Reshaping an antibody against a fungal phosphopantetheinyl transferase domain

A tryptophan sat on one of the helices of our site, sharing a largely helical surface with several phenylalanines and a scattering of charged side chains. It belonged to the target, a 4'-phosphopantetheinyl transferase domain-containing protein from the yeast family Debaryomycetaceae, and the binder was an antibody Fv. Every structure and binding effect I describe was computed, and none was measured.

Here was the target: MNKYGLVLGIGADILQSTRIARLLTKSPSFVSKFSKRILHPTYEYPKLEKLAQSQQVQYLSGAWCAKEAVFKTLDLPDQKQFEFKSWYRYYDSNGKPYIKNDMYKHSDEEFHLSISHDDSIVMATVLRQKIINV

And here was the starting antibody: VH: QVQLVQSGAEVKKPGASVKVSCKASGYTFADQYDHWVRQAPGQGLEWMGRIIYFLDDTKYAPRLQDRVTMTRDTSTSTVYMELSSLRSEDTAVYYCARLRLLHPESNYWGQGTTVTVSS VL: DVVMTQSPLSLPVTLGQPASISCKSSQSLLDSDGYTHLNWFQQRPGQSPRRLIYEASNRDSGVPDRFSGSGSGTDFTLKISRVEAEDVGVYYCMQNLQFPYTFGQGTRLEIK

Backbone model:
């Protein structure tokens, strides 16, 4: 039995992390509501609260870019239902990042993630792939 | 591709209220915020207020804050501006404009809604 | 309220020539993070406004590079390097530093 990956889409996003840093200077209520809208409540938000502010900037910037890149890979029906907080990054034993949503209805698809940082620039690329058994 | 579509023209009597809708034909952005701007005939632009969609948080121009209400309906991806106690000087074209907090280079405008207040 | 004052209010220009519009704010538009909250809008006859410039000098997506913004503090300029027929309309500056956000009076650009 052979497995093949059919590319269904590529998405990318790029962000100046200084804009996230600016959002973090707003009121605690604003920051909390924004972060909870972006971050997965179980796997991401609790980690944010334990980070120093500079680490929070990078954490949120990476999460935003990755999820915006995922959005750009999706078909219109899934885009209309898209919620940032439903998606989360996870890593394999080598530290390679992936992204998934436990409520996503297409169990035969995988989302491969790459995130790059340079100075204040964060970029994420996502490859949406359907796994086919032949 | 986001397009903003506003509700149609309205004619109102003084003292009435008007509610103008603004809806994207596509996705609503997680970081979007929406402004309302009006333009009386032959006049310049006046900022009325804004709503931060993801927070349901509003800020209004002080001159209008007793009469204006901005709301959103997440089930239909629509934002609304309601102006009460209408006067003849409220006759204007009302525009919605959508901005993004994290992508400031992107902005979107509705086609405008003419509101005429006459006795 | 921050008062935004434009000059000139009427600007006849010959096709292909440069145009310059001035905007002055009643107080500095520079925030504590170093961003300048000055925007330029274009409104063609019968159309919705369109933002051209944000943060004093950044062009919005899809805005031709013949449009440029400059200035700091309280004094700002919109330049069009070579005026084209489609540039006819009213140009507004706007500040978004302090509520309420306020527009200048507008500058009507016409081809003479």
């Amino acid at each position: 039995m052979n497995k093949y990956g059919l590319v269904l889409g590529i998405g990318a996003d790029i962000l100046q992390s200084t804009r996230i840093a600016r959002l973090l200077t707003k009121s605690p209520s604003f920051v909390s509501k924004f972060s909870k809208r972006i971050l997965h409540p179980t796997y991401e938000y609790p980690k944010l609260e334990k980070l120093a502010q500079s680490q929070q900037v990078q954490y949120l910037s990476g999460a935003w870019c990755a999820k915006e890149a995922v959005f750009k890979t999706l078909d219109l029906p899934d885009q209309k239902q898209f919620e940032f907080k439903s998606w989360y990054r996870y890593y394999d034993s080598n530290g390679k990042p992936y992204i998934k949503n436990d409520m996503y209805k297409h169990s035969d698809e995988e989302f491969h993630l790459s995130i790059s940082h340079d100075d204040s620039i964060v970029m994420a690329t996502v490859l949406r792939q359907k796994i086919i058994n032949v | 591709q986001v397009q903003l579509v506003q509700s149609g023209a309205e004619v109102k009597k003084p003292g009435a209220s008007v509610k103008v809708s603004c809806k994207a034909s596509g996705y609503t952005f997680a970081d979007q915020y929406d402004h309302w701007v009006r333009q009386a005939p032959g006049q310049g632009l006046e900022w009325m207020g804004r709503i931060i969609y993801f927070l349901d948080d509003t800020k209004y121009a002080p001159r209008l804050q007793d009469r204006v209400t901005m709301t959103r309906d997440t089930s239909t991806s629509t934002v609304y501006m309601e102006l009460s106690s209408l006067r003849s000087e409220d006759t204007a074209v009302y525009y919605c404009a959508r901005l993004r907090l994290l992508h400031p280079e992107s902005n979107y405008w509705g086609q405008g809604t003419t509101v005429t207040v006459s006795s | 309220d921050v008062v935004m004052t434009q000059s000139p209010l009427s600007l006849p220009v010959t096709l292909g020539q440069p145009a310059s519009i001035s905007c002055k704010s009643s107080q500095s538009l520079l925030d504590s993070d170093g961003y300048t909250h000055l925007n330029w809008f274009q409104q063609r006859p019968g159309q919705s406004p369109r933002r051209l410039i944000y943060e004093a000098s950044n062009r919005d997506s899809g805005v031709p590079d013949r449009f440029s913004g400059s200035g700091s503090g309280t004094d700002f300029t919109l330049k069009i390097s070579r005026v084209e027929a489609e540039d006819v309309g009213v140009y507004y500056c706007m500040q978004n530093l302090q509520f309420p956000y306020t527009f200048g009076q507008g500058t009507r650009l016409e081809i003479k």

I number each chain sequentially, without an antibody numbering scheme, and call the binder's residues heavy or light. In the starting model, heavy Ala30, Asp31 and Leu102 gathered around that tryptophan, target Trp64, while heavy Arg100 paired with target Glu68. The light chain faced target Arg19 and Arg22. Each step made one substitution in the best design so far, which I call the template.

We began with heavy Y27I, and in predicted binding against the template it was a tie. The tyrosine, in CDR-H1, had rested against target Phe71 and Phe82, whereas isoleucine met Phe71 and Lys80. Elsewhere, heavy His103 gained a hydrogen bond to target Trp64, and light His37 lost its bond to target Arg22. A smaller hydrophobic group seemed adequate here, but it offered no advantage, so the tyrosine stayed.

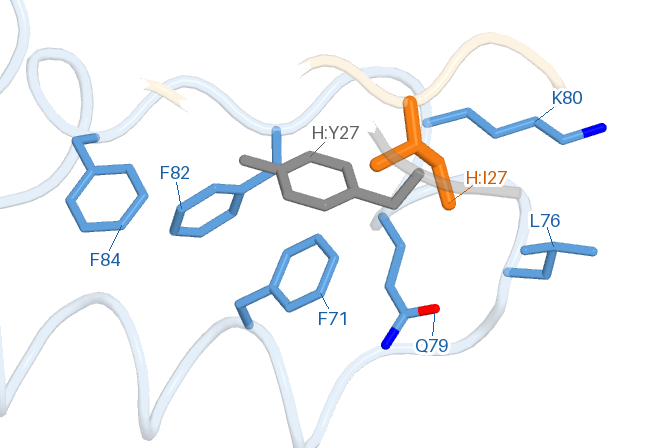
Heavy Y27I near target Phe71, Lys80 and Phe82, with the old side chain in gray, the new one in orange and target residues in blue. Dashes in these pictures mark polar contacts in a single prediction; the text counts only contacts that most of the models share.

Relative to the template, heavy D31P made the antibody a poorer predicted binder. The aspartate had leaned on target Trp64, and with proline the model could not settle on a reliable arrangement. Proline removes a backbone NH and restricts the chain, which may have distorted this part of CDR-H1, though there were no trustworthy new contacts to check that against. We kept the aspartate.

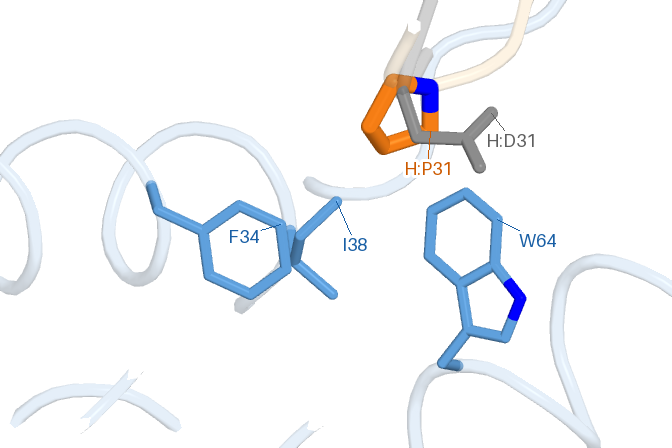
Heavy D31P beside target Phe34, Ile38 and Trp64.

Computationally, the antibody carrying heavy A30P bound far more favorably than the template. Proline touched the same target residues as alanine had, Trp64 and Phe84, but its neighbors in CDR-H1 did more. Heavy Tyr27 gained a hydrogen bond to the backbone of target Phe82 and a contact with Phe84, and heavy Phe29 reached target Glu68. Farther off, heavy Phe54 let go of target Phe34. My inference was that the ring held the loop in a suitable shape while offering nonpolar surface to the aromatics. This variant became the template.

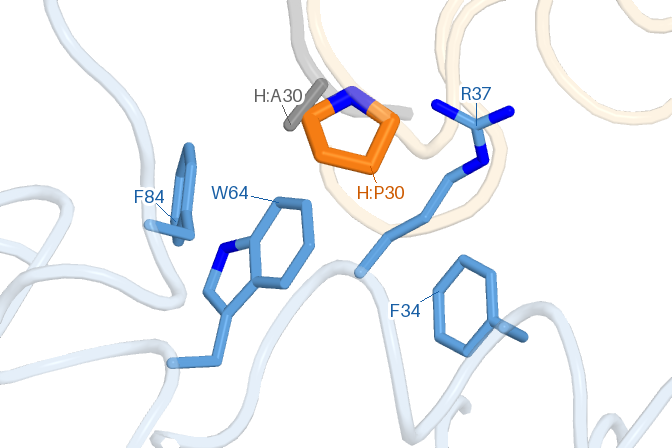
Heavy A30P with target Trp64 and Phe84.

Upon heavy F29N, the complex was predicted to form less readily. The phenylalanine had nestled against target Glu68, Phe71 and Phe84, while asparagine found no lasting partner. Heavy Tyr27 also lost its hydrogen bond to target Phe82 and its contact with Phe84. A small polar amide probably could neither cover this aromatic patch nor support the neighboring loop, and the phenylalanine was retained.

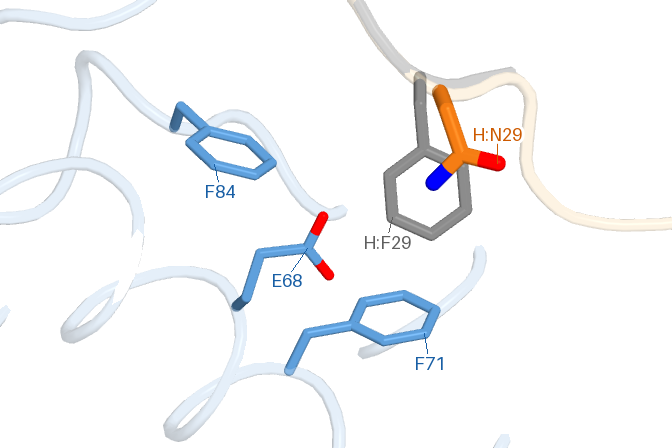
Heavy F29N with target Glu68, Phe71 and Phe84.

Heavy Y27F against the template came out even in modelled binding. Removing the hydroxyl removed the hydrogen bond to the backbone of target Phe82, but the ring still lay against Phe71, Phe82 and Phe84. Together with the isoleucine result, this suggested that hydrophobic coverage mattered more here than the hydrogen bond. The template was unchanged.

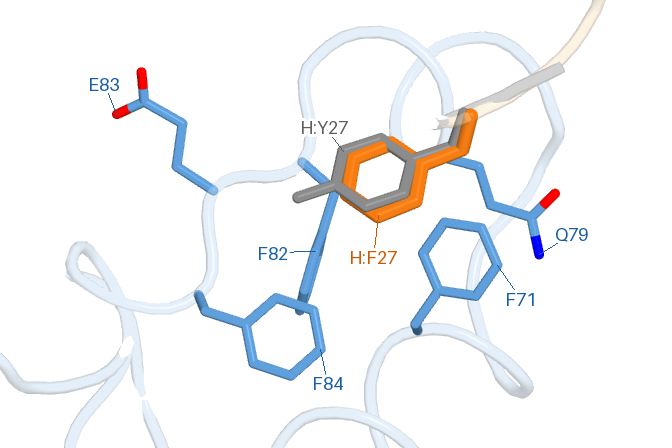
Heavy Y27F among target Phe71, Phe82 and Phe84.

Compared with the template, heavy P104T gave a much poorer binder in the prediction. This CDR-H3 proline had pressed against target Arg19, which threonine only grazed. Heavy Leu101 picked up target Leu23, and heavy Asp31 lost target Phe34. Those shifts seemed modest for so large a penalty, so I suspected that the proline also shaped its loop. It stayed in place.

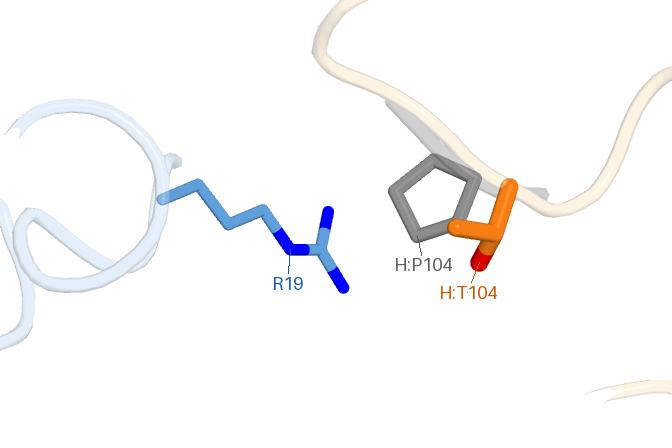
Heavy P104T next to target Arg19.

In the calculation, the antibody with heavy L102Y bound far less favorably than the template. The leucine, also in CDR-H3, had fitted among target Leu15, Arg19, Ile20, Leu23 and Trp64. Tyrosine kept all but Leu15 and added a hydrogen bond to the Arg19 backbone. Meanwhile, heavy Pro30 traded target Trp64 for Ile38, and light Tyr35 lost target Arg19. The longer, more polar side chain likely fitted this hydrophobic recess badly and displaced its neighbors. We kept leucine.

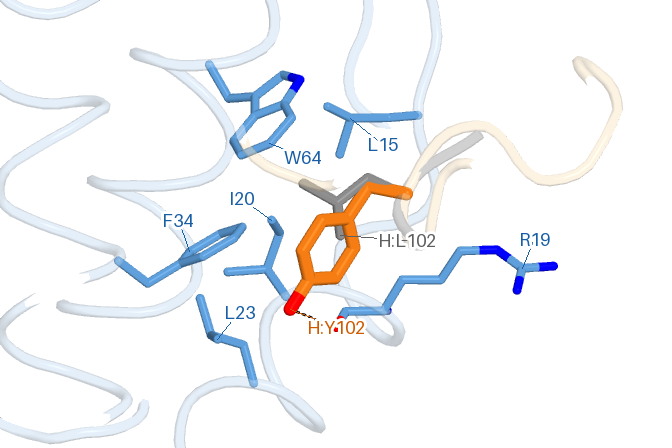
Heavy L102Y among target Leu15, Arg19, Ile20, Leu23 and Trp64.

With heavy F54K, the modelled complex formed much less readily. The CDR-H2 phenylalanine had lain against target Arg37, and the lysine variant could not be placed with confidence. An aromatic face is a good partner for arginine, whereas lysine would bring another positive charge. That was a plausible cause, though an unconfirmed one, and the substitution was dropped.

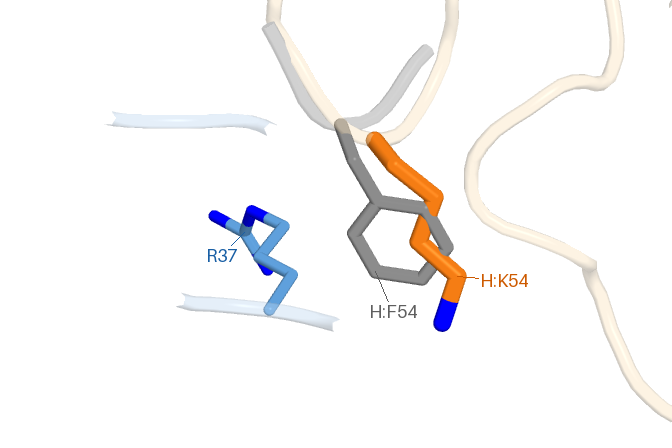
Heavy F54K near target Arg37, with the variant laid onto the earlier design's pose.

Heavy R100F versus the template gave a large predicted advantage to the template. The CDR-H3 arginine had formed a salt bridge with target Glu68, and phenylalanine made no persistent contact. CDR-H1 loosened too: heavy Tyr27 lost its hydrogen bond, heavy Phe29 left target Phe84, and heavy Asp31 left target Phe34, although heavy Phe54 regained that ring. Even amid so many aromatics, this position apparently needed a positive charge, and arginine remained.

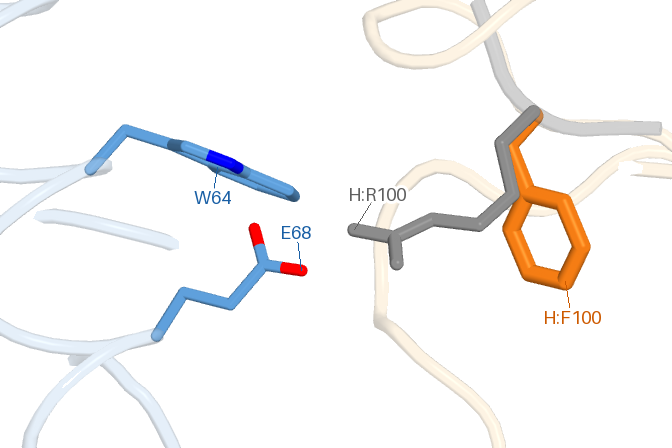
Heavy R100F with target Trp64 and Glu68.

Relative to the template, light H37E made the antibody a better predicted binder. By this stage the CDR-L1 histidine only brushed target Arg22, whereas glutamate formed a salt bridge with it. Heavy Leu101 also gained target Leu23, while heavy Tyr27 lost target Phe84 and light Tyr35 lost a hydrogen bond to target Gln16. Replacing a marginal contact with a charge pair was the likeliest source of the gain. The glutamate joined heavy Pro30 in the new template.

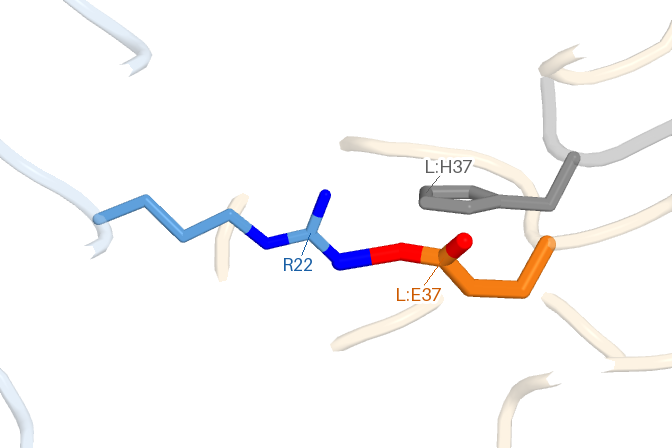
Light H37E beside target Arg22.

Computationally, the antibody carrying light N96S bound comparably to the template. Neither asparagine nor serine at this CDR-L3 position engaged the target consistently, so exchanging these small polar groups presumably changed little at the interface. We stayed with asparagine.

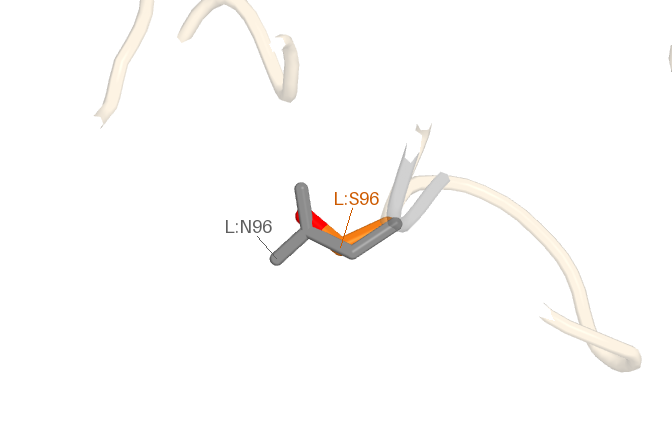
Light N96S, with no target residue close enough to be drawn.

Upon heavy P30T, the complex was expected to form far less readily. Threonine still touched target Trp64 and Phe84, but heavy Tyr27 lost both its packing and its hydrogen bond with target Phe82, and heavy Phe29 lost target Glu68. Heavy Phe54 gained contact with target Phe34 and a hydrogen bond from its own backbone to target Arg37, evidently without compensating. Alanine, proline and threonine had all met the same aromatics, which strengthened the idea that proline acted through loop shape. It was retained.

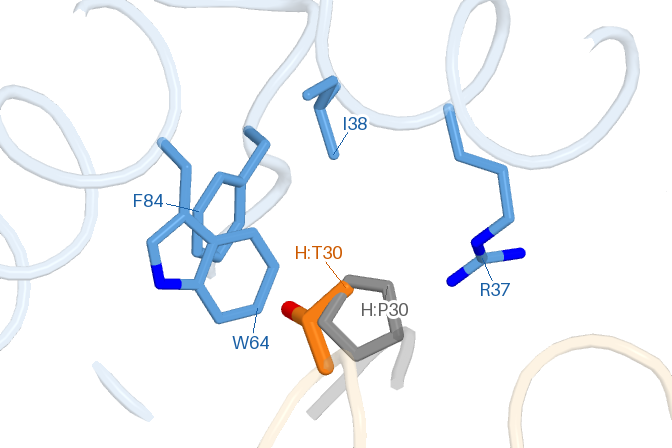
Heavy P30T with target Arg37, Ile38, Trp64 and Phe84.

For light D33F against the template, the predicted advantage went to the variant. The CDR-L1 aspartate had touched target Arg22 and made a salt bridge with it. Phenylalanine gave up the bridge and spread across Ala21, Arg22 and Thr25 of that helix. Light Tyr35 recovered its hydrogen bond to target Gln16, and heavy Leu101 lost target Leu23. With light Asp31 and Glu37 already pairing with the arginine, another acid was perhaps worth less than a broad nonpolar contact. This variant became the template.

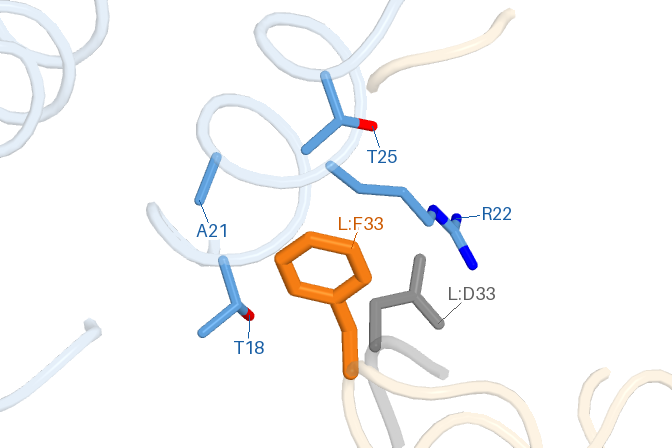
Light D33F alongside target Ala21, Arg22 and Thr25.

Relative to that template, light D31R made a poorer binder in the model. The aspartate had formed a salt bridge with target Arg22. The new arginine still touched that residue but set positive charge beside positive charge, probably turning attraction into repulsion. We kept the aspartate.

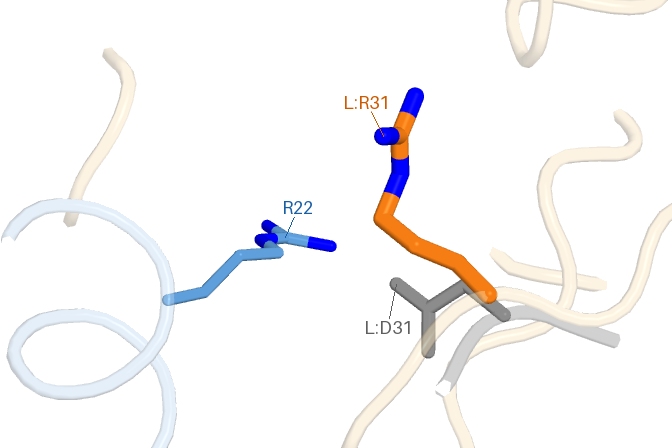
Light D31R next to target Arg22.

The best design overall therefore carried heavy A30P, light H37E and light D33F. It was predicted to bind far better than the starting antibody, and its interface was modelled with confidence.

Its sequence was: VH: QVQLVQSGAEVKKPGASVKVSCKASGYTFPDQYDHWVRQAPGQGLEWMGRIIYFLDDTKYAPRLQDRVTMTRDTSTSTVYMELSSLRSEDTAVYYCARLRLLHPESNYWGQGTTVTVSS VL: DVVMTQSPLSLPVTLGQPASISCKSSQSLLDSFGYTELNWFQQRPGQSPRRLIYEASNRDSGVPDRFSGSGSGTDFTLKISRVEAEDVGVYYCMQNLQFPYTFGQGTRLEIK

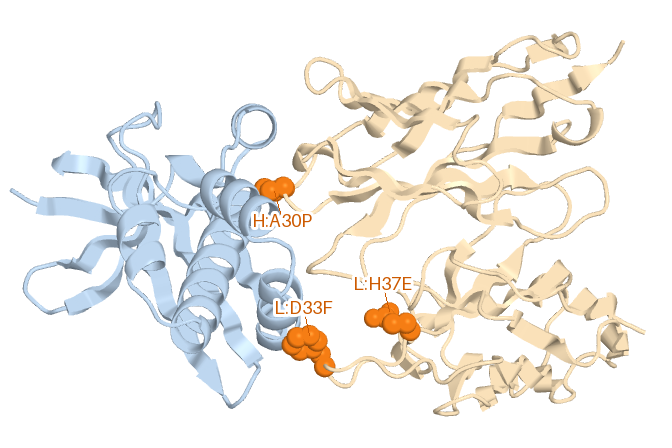
The whole final complex, with the target in pale blue, the binder in pale orange and the side chains of heavy A30P, light D33F and light H37E as orange spheres.

So what did this target want? Around target Trp64, Phe71 and Phe84, the predictions favored a hydrophobic and probably well-shaped CDR-H1, with proline at heavy 30 and an aromatic ring at heavy 29. Heavy 27 accepted each hydrophobic side chain tried. In CDR-H3 they favored a positive charge at heavy 100 for target Glu68, a compact aliphatic group at heavy 102, and proline at heavy 104 against target Arg19. Target Arg37 was better served by an aromatic at heavy 54, and target Arg22 by acids at light 31 and 37, with an aromatic at light 33 covering the helix alongside.

The predictions disfavored positive charges facing those arginines, small polar residues at heavy 29, 30 or 104, bulky aromatics at heavy 100 or 102, and proline at heavy 31, just one position from where it had helped.